Redesigning a minibinder against acylphosphatase

The target is an acylphosphatase from Bacillota.

Target sequence: MRFIDYLKKLRDGYVINQVNHLKFPLFKPSPIVRNRLIFSGRVQKVGFRLETYELAKRLGLTGWVKNRADKNVEAEIQGENAKILFLIQYLKSLKRASVSDVEIQKMSLADDEINFQVIK

Starting binder sequence: NKELRKALKKLLREAYRVSKAIDDDDDDDDDDDEEIFEFFLPGVDELPESELETLAHNTRIMLAEMEKKLKKKKKKKKKKQ

Co-folded model of the target and the binder:
């Protein structure tokens, strides 16, 4: 096993365990929306995309997240509005990251989207 | 325990450097690999001491194995020349 693969397994396990121990509030039903999100601040090279991916999966959200060339993180996230808001607040609370701003833009729903992806 | 964390960061940097030297045939840095490694440098300050010792132990084992592989590569190149 390569050294970087060992570190990847440790990082993934840490994030998965952290997300699995989150206690969700009671989510009341809310409208299905799709939002484009731009996160600014210290958000790259801190596990931000992996946190987004793991929590989105647990919340049943679909879409994608990627690093931008301008050092921001971009996502499109579709699902219940209350769950998307919870995800945004969770990401803003990460100690390893520092989110200085979140731009939110309403998007049209995507048909037949069934997963959440990390885009390189 | 500041000294243990500092020593661990140095060990991690050395192991990462040697791991890249072993992969010399694909020598371009992968942005994903660097992101994984950069996740751990600040995170060392936040780990419990028991996790630090485990990480240091496993890293030393892997570093020793990687250094052995580098010596074998150098001996193979000398024989072919």

All structures and outcomes here are computed predictions, and real binding may differ.

Round 1 is L52I, which, per the model, probably does not alter affinity. Neither leucine nor isoleucine at this site in the binder's third helix keeps a contact with the target. The starting design remains the parent, the best design so far, on which the next round builds.

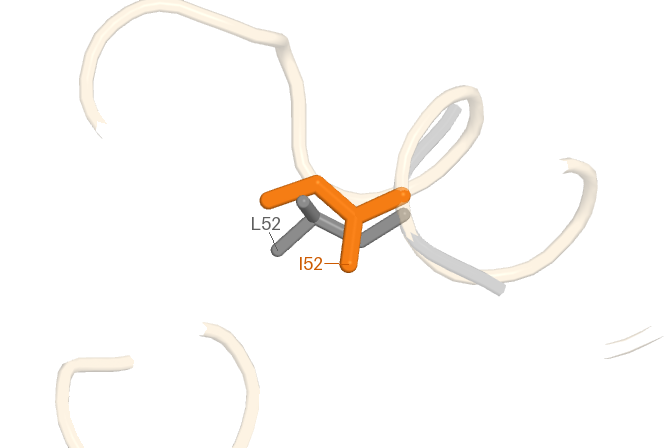
L52I, with the old side chain gray and the new one orange; target residues, blue in close-ups, are too distant to appear. The close-ups each come from a single predicted structure, whose polar contacts are dashed; only those that persist from model to model count as bonds in the text.

With D32E/P42Y in round 2, the binder is expected to bind more tightly. In its second helix, D32 had a salt bridge with target R49 and lay against target K120, whereas E32 only grazes K120. Y42 reaches target V46, where proline had no lasting contact. The added hydrophobic contact may outweigh the lost bridge, but neither replacement is tested alone. Both enter the parent.

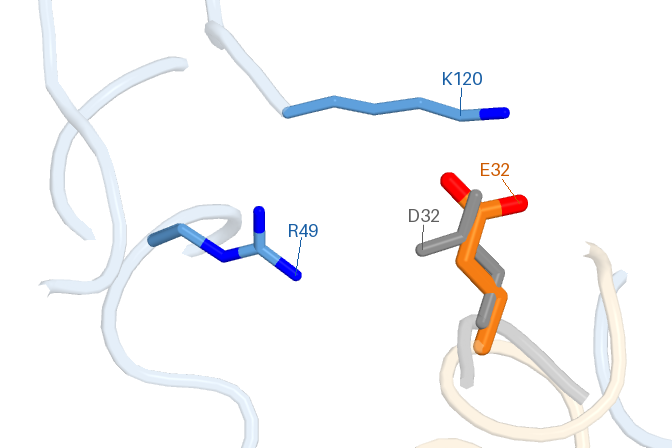
D32E beside target R49 and K120.

In round 3, T59V leaves the modelled binder no more or less sticky toward the target. Threonine and valine are similar in shape and both rest against target F3, suggesting that the hydroxyl matters little here. The parent keeps T59.

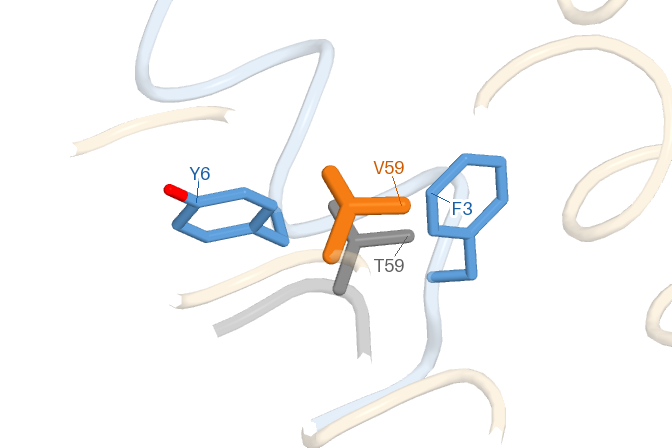
T59V with target F3 and Y6.

Taken on its own in round 4, G43A is predicted to favor binding. Glycine had no stable target contact, and alanine only brushes target R96, but nearby binder E46 gains a hydrogen bond to target Y14. Alanine favors helices more than glycine does, so it may steady this part of the second helix and position E46. A43 is carried forward.

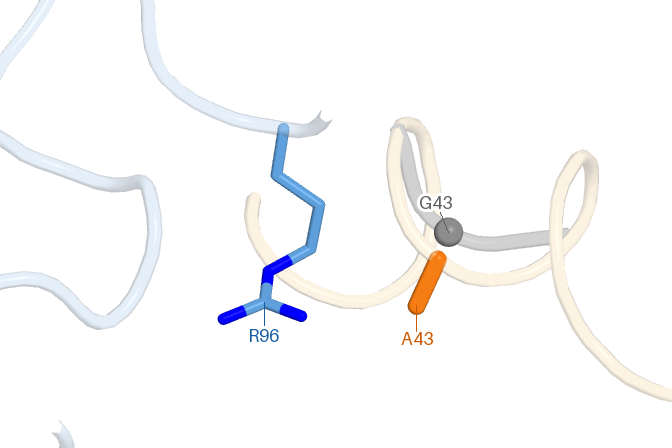
G43A near target R96.

Should D33I/Y42F be made, as in round 5, recognition of the target is predicted to deteriorate. Binder position 33 touches target I4 either way, while F42 keeps target R42 and R96 but loses V46. Binder E32 gains a salt bridge with target K8, yet binder Y16, S19 and E46 lose their packing against target I4, F3 and R96, respectively. These scattered losses may explain the result, though neither replacement can be singled out. Both are dropped.

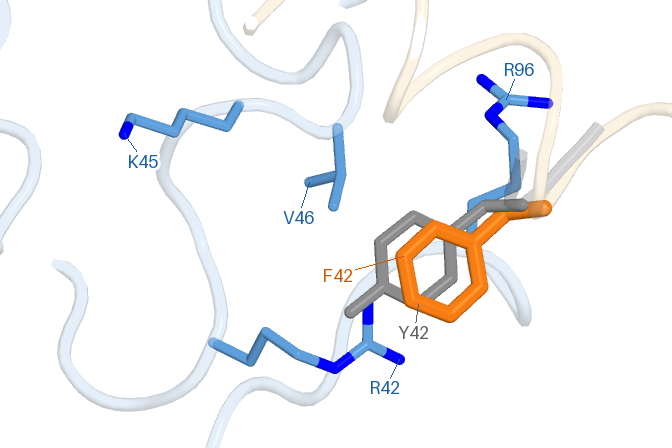
Y42F among target R42, K45, V46 and R96.

Round 6 examines E51L, and the computed result is a gain in binding over the parent. Glutamate at this third-helix position hardly reached target Y14, while leucine settles against both L10 and Y14 of the target. A nonpolar side chain probably covers this hydrophobic patch better than a carboxylate, which is costly to take out of water. Binder E38 also picks up target K45. L51 joins the parent.

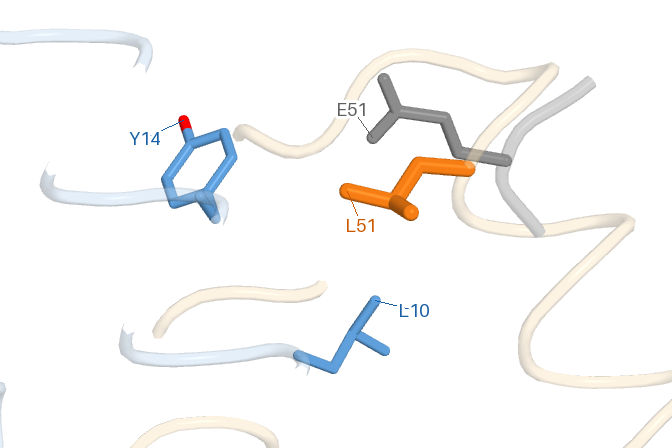
E51L with target L10 and Y14.

Round 7 tries S19F, which the model suggests leaves affinity unchanged. Serine in the binder's first helix already touches target F3, and phenylalanine extends to target I4 as well. The contacts do not explain why the extra packing brings no benefit. S19 stays.

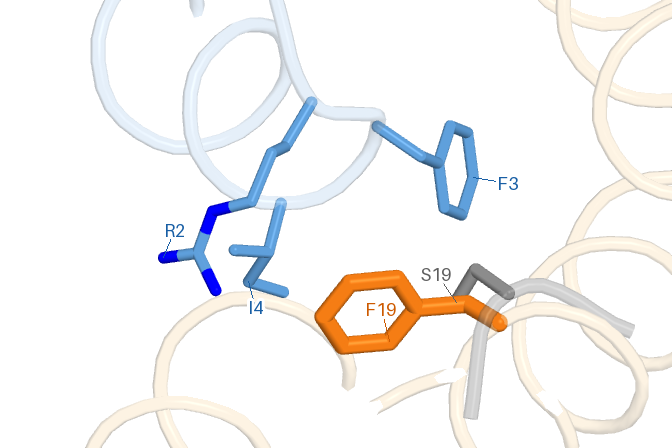
S19F beside target R2, F3 and I4.

With Y42L/A43G/L51E in round 8, the binder is expected to bind far less tightly. L42 only skims target R42 and V46, where tyrosine sat firmly, and E51 gives up target L10 and Y14. G43 still grazes target R96, but binder E46 loses its hydrogen bond to target Y14, and binder L47 leaves that ring too. Undoing two earlier gains plausibly accounts for much of the drop, with the share of Y42L unknown. The parent stands.

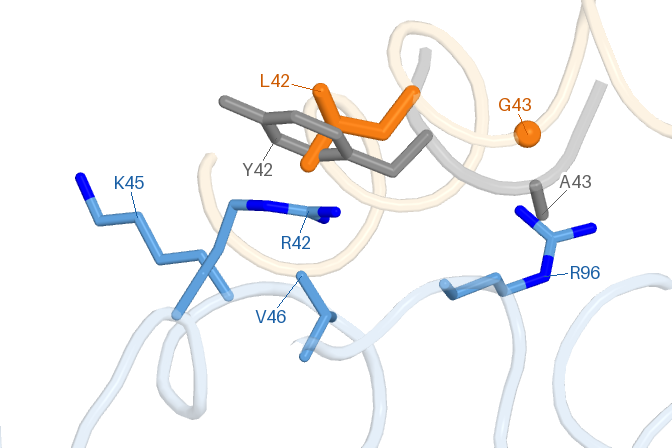
Y42L/A43G with target R42, K45, V46 and R96.

In round 9, D23Y/Y42P/L47M renders the modelled binder stickier toward the target. In the binder's loops, Y23 lies against target R2, which aspartate scarcely reached, and M47 takes over leucine's contact with target Y14. The restored P42 meets target R96 instead of R42 and V46, while binder L51 loses target L10. An aromatic ring pairs well with arginine and may help, but the credit cannot be divided. All three replacements are kept.

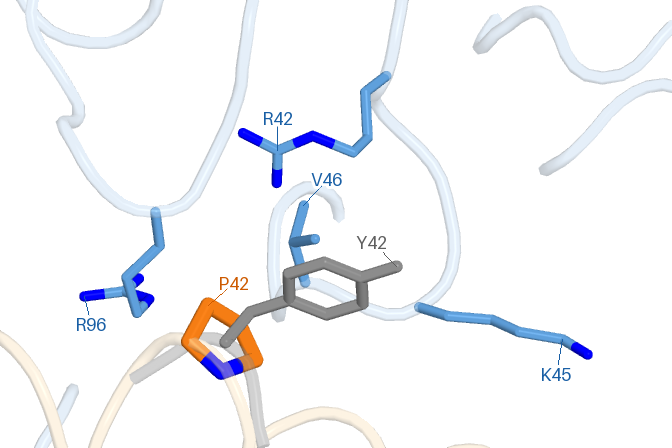
Y42P near target R42, K45, V46 and R96.

Taken alone in round 10, Y16F appears neutral for predicted binding. Either ring reaches from the first helix to target I4, so the hydroxyl seems dispensable. The parent retains Y16.

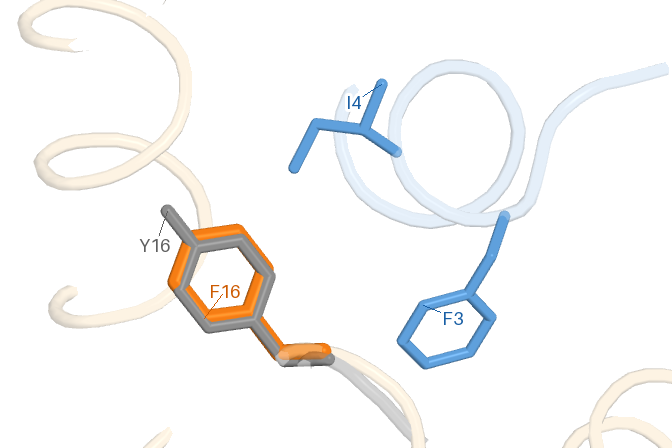
Y16F with target F3 and I4.

Round 11 makes I36T/F37V/N58Q, and recognition of the target is predicted to deteriorate sharply. T36 keeps isoleucine's contacts with target I4, L7 and K8 and adds a hydrogen bond to target R11, but it puts a smaller, polar group against a largely nonpolar surface. Binder position 37 stays marginal to the interface. Q58 still touches target Y6 but lacks asparagine's hydrogen bond to it. Poorer hydrophobic burial and that missing bond may both contribute. None of the three is kept.

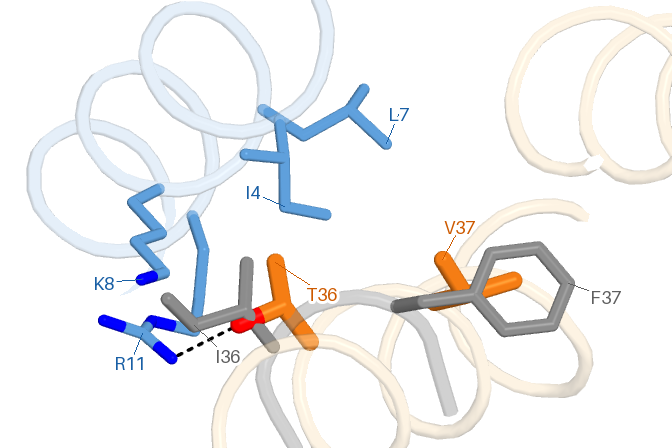
I36T/F37V beside target I4, L7, K8 and R11.

Round 12 examines M47R, and the computed result is a large loss of binding relative to the parent. Arginine stays against target Y14 and adds a hydrogen bond to the backbone of target L10. However, binder E46 and L51 lose their packing against Y14, and binder E38 loses its packing against target K45. A charge in this hydrophobic cluster probably unsettles its neighbors. M47 stays.

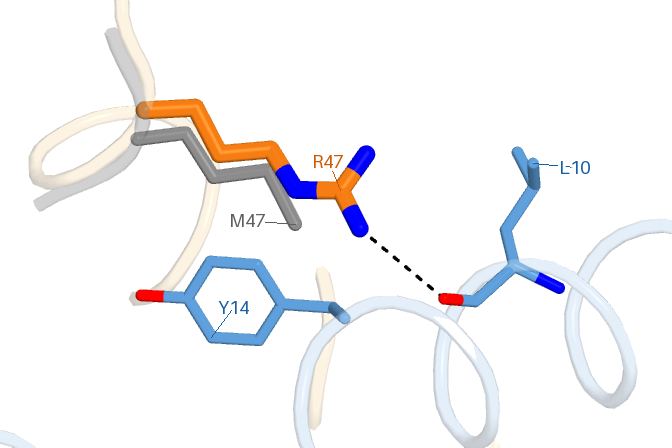
M47R with target L10 and Y14.

Round 13 is S19N, which, per the model, probably has no effect on affinity. Asparagine touches target F3 as serine does, exchanging one small polar group for another. The parent is unchanged.

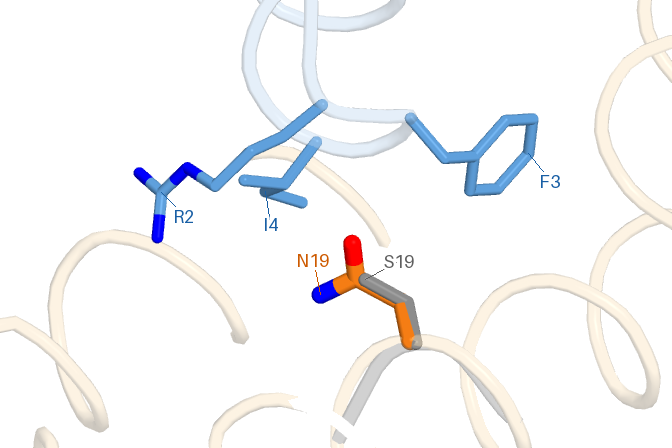
S19N near target R2, F3 and I4.

With S19H/F40T/E53R in round 14, the binder is expected to bind much less tightly. H19 adds target R2 and I4 to serine's contact with F3, and binder position 53 remains out of contact. F40 had spanned target L7, L10 and R11, whereas T40 only brushes L7. Losing that ring is the likeliest cause, although it is not isolated. The variant is discarded.

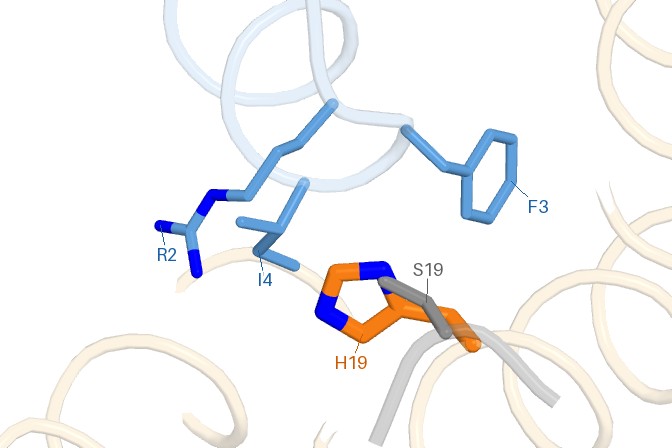
S19H with target R2, F3 and I4.

In round 15, S19G leaves the modelled binder about as sticky as the parent. Glycine gives up serine's contact with target F3 at no apparent cost. Together with the phenylalanine and asparagine results, this suggests that position 19 contributes little. Serine is retained.

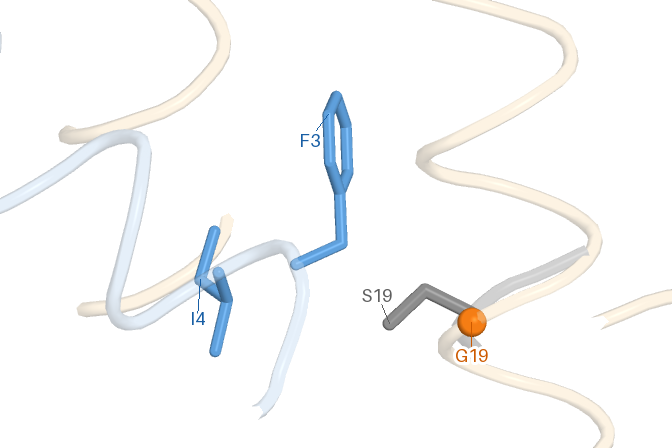
S19G beside target F3 and I4.

Taken together in round 16, F40T/P42Y is predicted to disfavor binding. T40 keeps only glancing contact with target L7 and L10 and loses R11, while Y42 trades target R96 for R42 and V46. Both variants carrying T40 fall behind, which points to the missing phenylalanine, though Y42 may contribute here. Neither replacement is adopted.

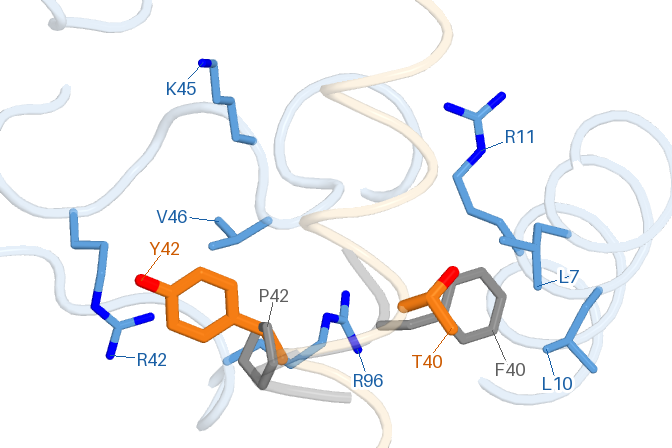
F40T/P42Y with target L7, L10, R11, R42, K45, V46 and R96.

The best design overall is the parent from round 9, which differs from the start by D23Y/D32E/G43A/L47M/E51L. It is predicted to bind far better than the starting design, and its interface is modelled with confidence.

Final binder sequence: NKELRKALKKLLREAYRVSKAIYDDDDDDDDEDEEIFEFFLPAVDEMPESLLETLAHNTRIMLAEMEKKLKKKKKKKKKKQ

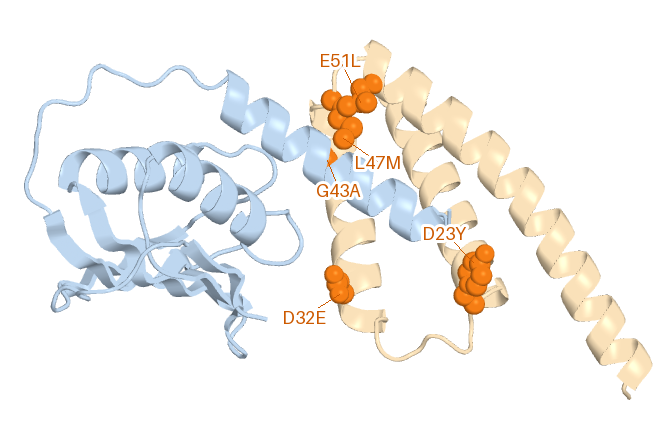
The final complex, with the target pale blue, the binder pale orange and the side chains that differ from the start as orange spheres.

The predictions favor a binder that covers the target's helical surface of F3, I4, Y6, L7, L10 and Y14 with nonpolar side chains. On the binder, that means a branched hydrophobic residue at 36, a large ring at 40, and uncharged, hydrophobic residues such as M47 and L51 around target Y14. Binder F39, L55, M62 and M66 also line the interface, though none is varied. Alanine is favored over glycine at 43.

Polar contacts border this core in the favored design. Binder N58 and E46 hydrogen-bond to target Y6 and Y14, and binder D26, E35, E38 and E46 pair with target R2, R49, K45 and R96, respectively. Binder Y23 against target R2 may help, while the best residue at 42 is unresolved. Binder positions 16, 52 and 59 accept conservative replacements, and 19 accepts varied ones. The predictions argue against arginine at 47, glutamate at 51 and, less certainly, threonine at 36 or 40: a new hydrogen bond does not appear to make up for disturbed hydrophobic packing.